# Nanobody design against a bacterial NIPSNAP family protein

The target, a bacterial NIPSNAP family protein: MTAMSERIFELRTYVTNPGKLAALHRRFREHTLGLFERHGMEVVGFFTPTEGPDAERTLIYLLAFPDRATADQAWQNFRTDPDWIKAKDESEVDGPLMERIESQFLDPTDYSPVR

The starting nanobody, numbered sequentially along its chain: QVQLVESGGGLVQAGGSLRLSCAASGITISIVDMAWYRQDPGKQRALVARISPRGTIFYDDSVKGRFTISRDNAKNTVHLQMNSLKPEDTAVYYCNAQDALTDYFYWGQGTQVTVSS

Computed backbone of the complex, before any changes:
Amino acid sequence: MTAMSERIFELRTYVTNPGKLAALHRRFREHTLGLFERHGMEVVGFFTPTEGPDAERTLIYLLAFPDRATADQAWQNFRTDPDWIKAKDESEVDGPLMERIESQFLDPTDYSPVR
Amino acid sequence: QVQLVESGGGLVQAGGSLRLSCAASGITISIVDMAWYRQDPGKQRALVARISPRGTIFYDDSVKGRFTISRDNAKNTVHLQMNSLKPEDTAVYYCNAQDALTDYFYWGQGTQVTVSS
């Protein structure tokens, strides 16, 4: 293991409005992943719950950043990107996709294989 | 700090018109959805009209053809032109801003619209 600074992680949980999860997945596949790459936002993984009351409406994903300041700047750049604004608008012509979004920044533990 | 300040409400006769305005500060309205909601006593707020950053507009069916939502990005303001008003349009109207990347909903204080028959 190198003596590099540990990364910070952000766990995001998207719960869509009923019937909107497929549209959210399309937006991620067709637009959001490319925008993450453009803005230097490393994806660790995307997941859906296997069970629970909102499993059919939930996307969970984990991002990695060098530090919190970098994360904040990356999100600001992403938020103002015209291609993001267009993709969001097109995906929501029949109403908003999201019921709620949760976000939590995390430090890895010293025993975490992802660090 | 994000602030949304509504104005333009009041008492009007049925068939009349009002223009609601929402002045925003602490947020740039050109990159978020802006909306007008209404609230009847004892009920949840209901969407009346919404405008996206690209100008895509949604109207509740009850107001289509009578209400027009618009934005003025240079003045950071959103408007609701309310024409052909009916007594059933009586409610408190709220300006709303929503960012698609967070769970933050910003609300104004509300402005009363009262339509007399």

The site on the target spans a helical stretch (R79, I85, K88, D89, E92), a loop (V93 to M98) and strand residues (R12, E99 to I101). At the start, the binder makes salt bridges from D33 to target K88, R54 to target D89 and D99 to target R79. All structures and outcomes here are model predictions, untested by experiment.

## The helical face and adjoining strand

The first step is I31M, in CDR1, and the variant's predicted grip on the target is tighter than before. Binder I31 packs against target R79, whereas the flexible methionine only grazes T80, so the contacts do not explain the gain. I31M enters the baseline, the best design so far.

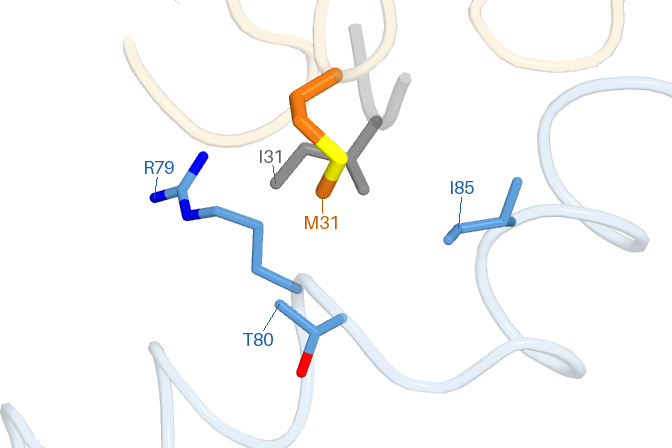
I31M near target R79, T80 and I85, with the old side chain gray, the new one orange and target residues blue. In every panel, a dashed line is a polar contact in that particular model; only those that persist from model to model count as bonds in the text.

Note on R50L and S52R in CDR2, with D103E in CDR3: predicted binding goes down sharply. The variant has no reliable pose. In the baseline, binder R50 pairs with target E92 and rests on P96, S52 hydrogen-bonds to target D89, and D103 brushes target R100 and I101. Lost charge pairing or crowding by the new arginine could be responsible. The baseline stands.

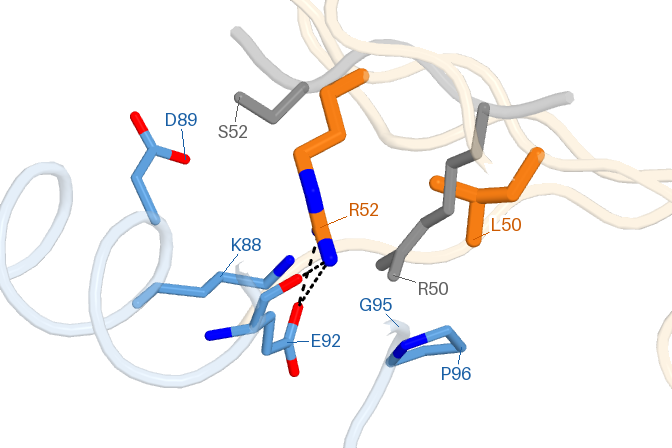
S52R and R50L beside target K88, D89, E92, G95 and P96.

Binding-wise, the Q98Y variant is predicted to be greatly improved. This CDR3 glutamine has no steady contact, while tyrosine packs against target K88 and I101, its ring plausibly suiting their hydrocarbon surfaces. The pose shifts too: binder D103 gains salt bridges to target R12 and R79, R50 hydrogen-bonds to the target E92 backbone, and R54 leaves target I85 and K86. Q98Y is carried forward.

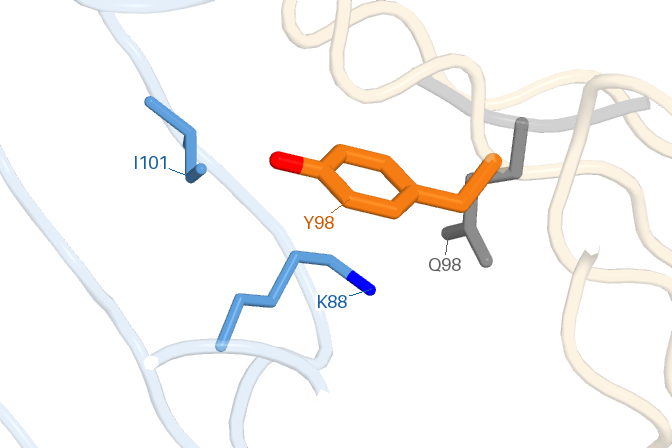
Q98Y with target K88 and I101.

For the binder in complex with the target, D33N in CDR1 with F58G in CDR2 is computed to be a strongly affinity-reducing change. No dependable pose emerges. Asparagine lacks the charge that pairs binder D33 with target K88, and glycine removes the ring lying on target D94 and G95. This step cannot separate those losses, and both edits are dropped.

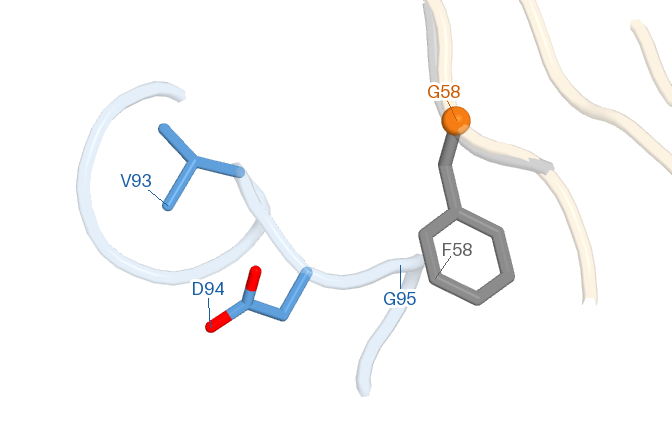
F58G, overlaid on the earlier design's pose, near target V93, D94 and G95.

It would seem that A100S, in CDR3, leaves predicted affinity about where it was. Alanine and serine both pack against target K88, so the added hydroxyl apparently offers little. The baseline keeps alanine.

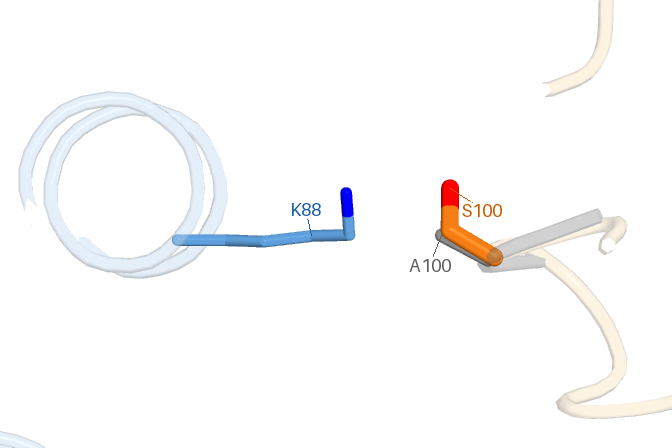
A100S beside target K88.

Swapped into the baseline, R54N severely impairs predicted binding. This CDR2 arginine packs against target D89 and forms a salt bridge with it. Asparagine is shorter and neutral, which probably explains why the model finds no convincing pose. R54 stays.

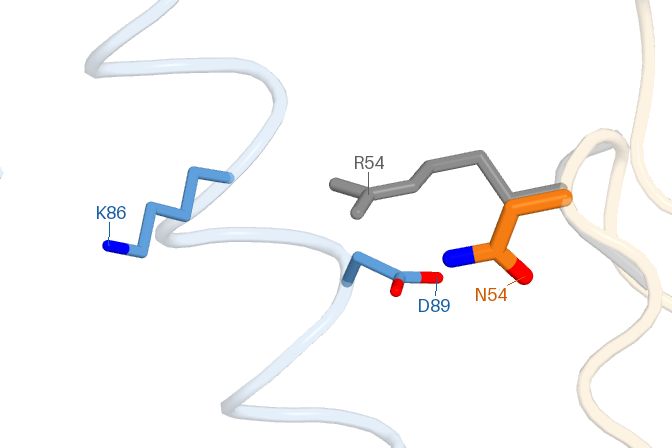
R54N, overlaid on the earlier design's pose, near target K86 and D89.

## The loop around target G95 and the strand beyond

With T56I and F58Y in CDR2, the predicted grip is tighter than before. Binder T56 has no steady contact in the baseline, but isoleucine packs against target D89. Tyrosine covers target D94 and G95 as phenylalanine does. Added packing or the new hydroxyl could contribute, and both edits join the baseline.

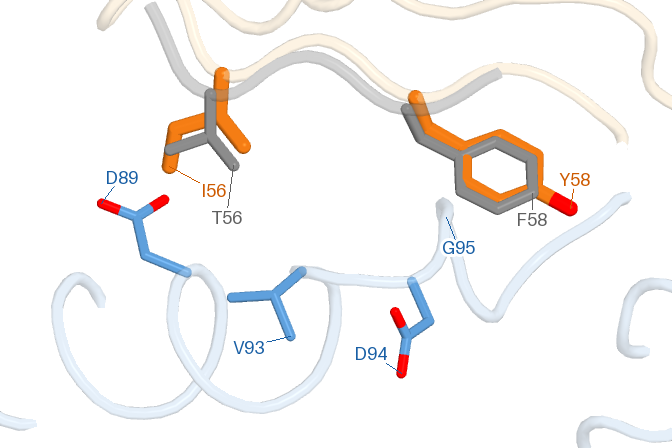
F58Y and T56I with target D89, V93, D94 and G95.

Note on Y58Q: predicted binding drops steeply. The binder loses its ring against target D94 and G95, and the pose becomes uncertain. A flexible polar side chain may sit poorly against the exposed backbone of this loop. Tyrosine is retained.

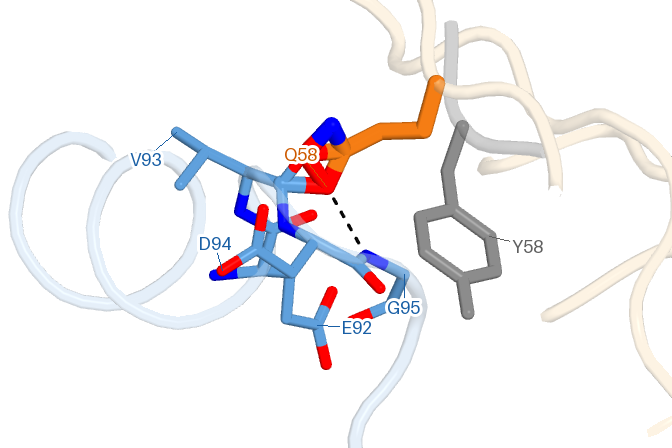
Y58Q near target E92, V93, D94 and G95.

Binding-wise, the variant with L101E and F105L, both in CDR3, is predicted to be badly impaired. It lacks a credible pose. In the baseline, binder L101 packs against target R79 and F105 lies along target M98 to I101. Glutamate might in principle pair with R79, but it sacrifices a nonpolar surface, and leucine offers less area than phenylalanine. Either could matter, and neither is kept.

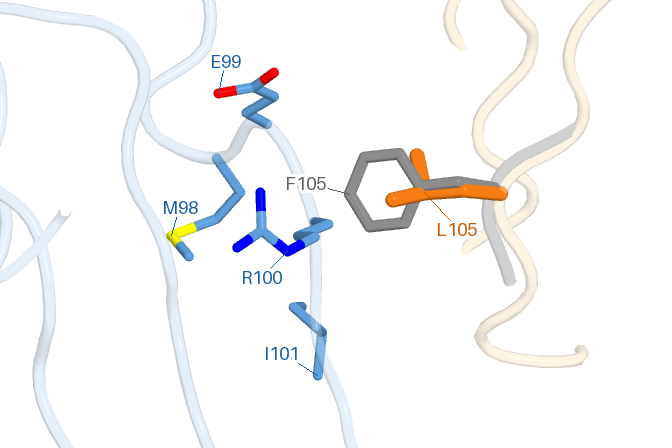
F105L, overlaid on the earlier design's pose, along target M98, E99, R100 and I101.

Together, the CDR3 edits Y98Q, L101F and F105K are computed to reduce affinity heavily. Again the model cannot place the binder reliably. The edits undo the tyrosine's packing on target K88 and I101, enlarge the residue facing target R79, and replace the ring along target M98 to I101 with a charge. The earlier gain from Q98Y suggests its reversal contributes. The baseline is unchanged.

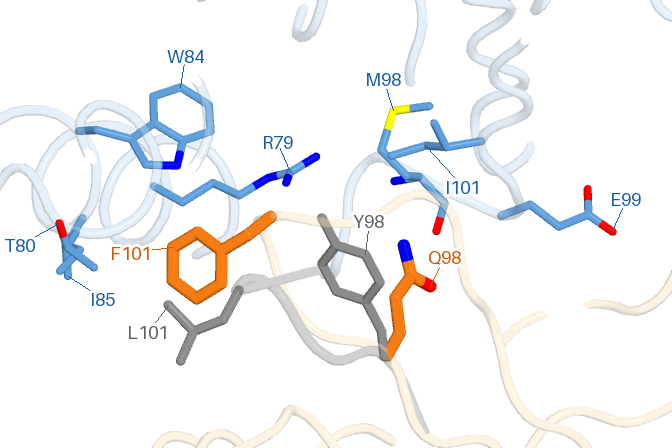
L101F and Y98Q, overlaid on the earlier design's pose, near target R79, T80, W84, I85 and I101.

It would seem that Y58R leaves predicted affinity far lower. Although arginine could complement target D94, no trustworthy pose replaces the one with tyrosine on D94 and G95. As with glutamine, a long polar side chain appears unsuitable, and the edit is discarded.

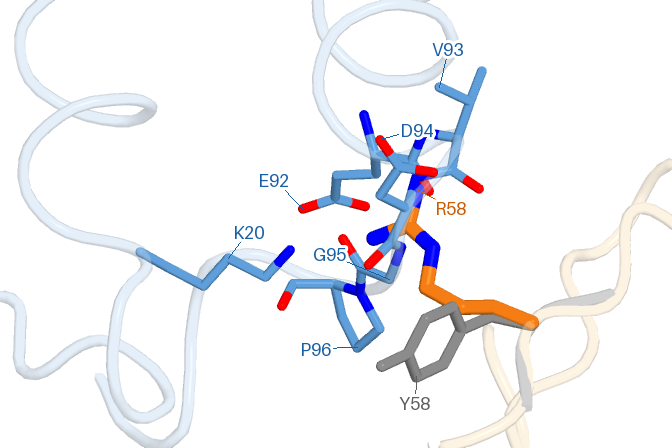
Y58R, overlaid on the earlier design's pose, near target K20 and E92 to P96.

Swapped into the baseline, Y58F with T102E greatly impairs predicted binding. Phenylalanine still packs on target D94 and G95, and at CDR3 position 102 glutamate skims target R79 just as threonine does. The contacts leave the loss unexplained. Earlier baselines tolerate F58, which casts suspicion on T102E without isolating it. Neither edit is adopted.

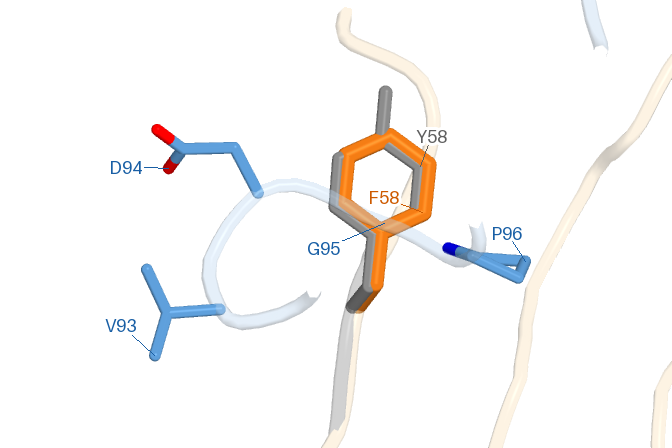
Y58F against target V93, D94, G95 and P96.

## CDR2 and CDR3 around target R79 and K88

With P53V in CDR2 and A100P and Y104E in CDR3, the predicted grip is tighter than before. Binder positions 53 and 104 have no steady contact before or after. Proline only brushes target R79 and K88, where alanine packs on K88. Binder Y98 also loses its packing on target I101, L101 its packing on target R79, and R50 its hydrogen bond to the target E92 backbone. The contacts do not account for the gain, but all three edits enter the baseline.

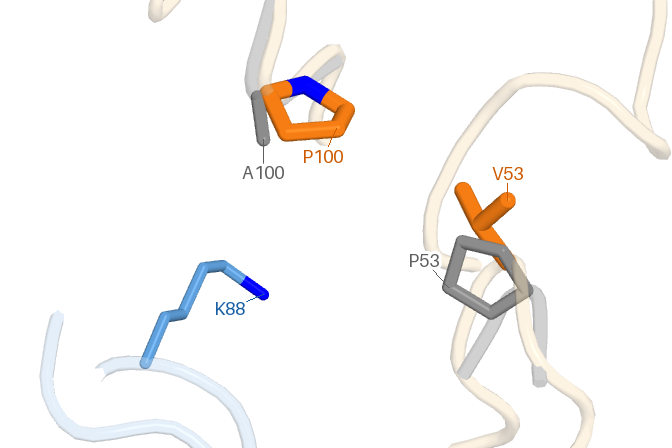
A100P and P53V, shown with target K88.

Note on L101I: predicted binding goes down. Binder L101 lightly touches target R79 and T80, while the isoleucine variant makes a backbone hydrogen bond to R79. Branching near the backbone may strain CDR3 enough to outweigh that bond. Leucine remains.

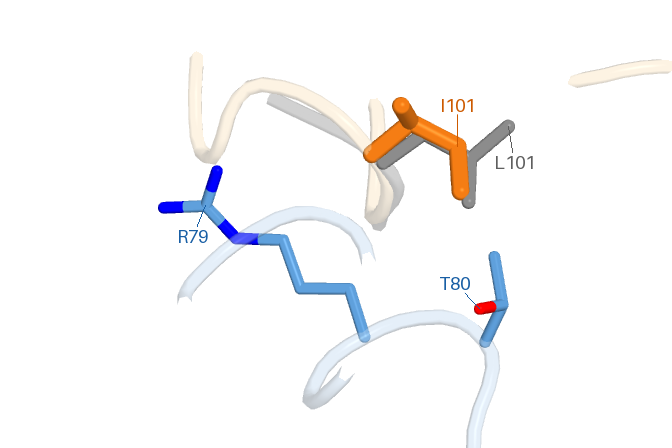
L101I beside target R79 and T80.

Binding-wise, the variant with R54K and F105K is predicted to be severely impaired. Its pose is unresolved. Binder R54 packs on target I85 and pairs with D89, and lysine keeps its charge but not its broad hydrogen-bonding group. At binder position 105, lysine removes the ring from target M98 to I101 and may bring a like charge near target R100. The blame cannot be divided, and the baseline holds.

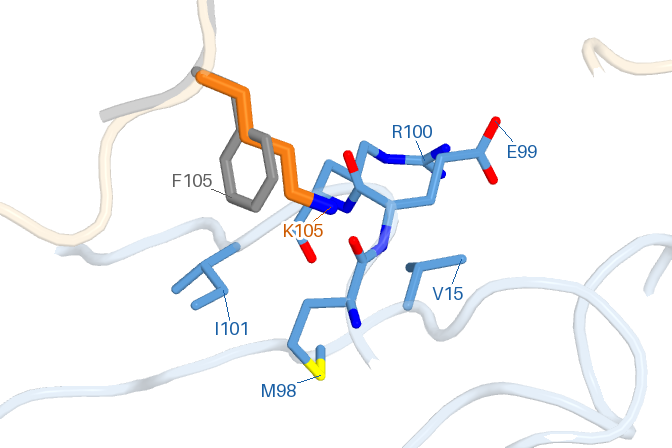
F105K, overlaid on the earlier design's pose, near target V15 and M98 to I101.

## The target's loop and K88

For the binder in complex with the target, Y58G is computed to be a roughly affinity-neutral change. Contact with target D94 and G95 disappears, and binder R50 trades its salt bridge with target E92 for a hydrogen bond to that residue's backbone. The ring is thus dispensable in this baseline. Glutamine and arginine may therefore suffer from what they add, and D33N becomes the likelier cause of the loss alongside F58G, though those steps use earlier baselines. Tyrosine stays.

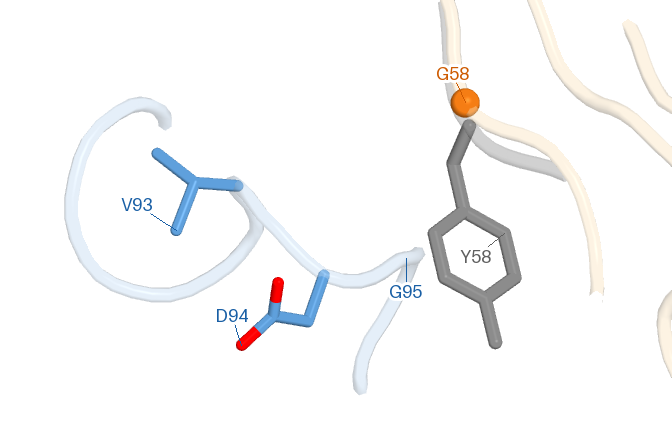
Y58G near target V93, D94 and G95.

It would seem that P100A leaves predicted affinity essentially where it was. Alanine restores packing on target K88 in place of proline's glancing contacts, and binder D103 gains packing on target R79. This suggests the earlier joint gain owes more to P53V, Y104E or both. The baseline keeps proline.

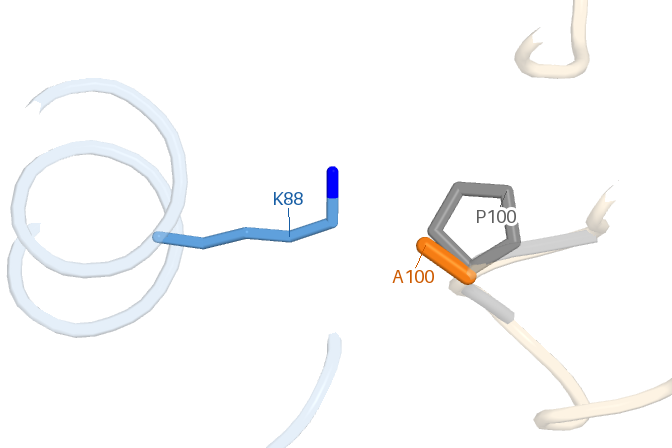
P100A beside target K88.

## What the target wants

The best design carries I31M, P53V, T56I, F58Y, Q98Y, A100P and Y104E. It is predicted to bind far better than the start, with a confidently modelled interface.

Its sequence: QVQLVESGGGLVQAGGSLRLSCAASGITISMVDMAWYRQDPGKQRALVARISVRGIIYYDDSVKGRFTISRDNAKNTVHLQMNSLKPEDTAVYYCNAYDPLTDEFYWGQGTQVTVSS

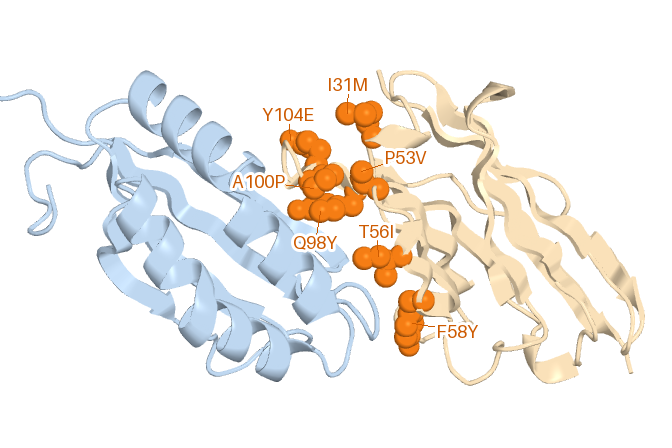
The whole final complex, with the target pale blue, the binder pale orange and side chains that differ from the start as orange spheres.

The predictions favor charges that complement the target: binder D33 against target K88, R50 against target E92, R54 against target D89, and D103 against target R12 and R79. Arginine at 54 has the most direct support, since the others change only in combination.

They also favor tyrosine at binder position 98, the clearest single gain, with methionine at 31 and leucine at 101. Binder F105 along target M98 to I101 is worth preserving, although it is never varied alone. Binder I56 packs on target D89, and framework residues Y37 and L47 meet target N17 and P96, respectively.

Binder position 100 accepts alanine, serine or proline, and 58 accepts an aromatic ring or, in the final background, glycine. The predictions argue against glutamine or arginine at 58, asparagine at 54 and isoleucine at 101, and suggest caution with glutamate at 102 or any replacement of F105.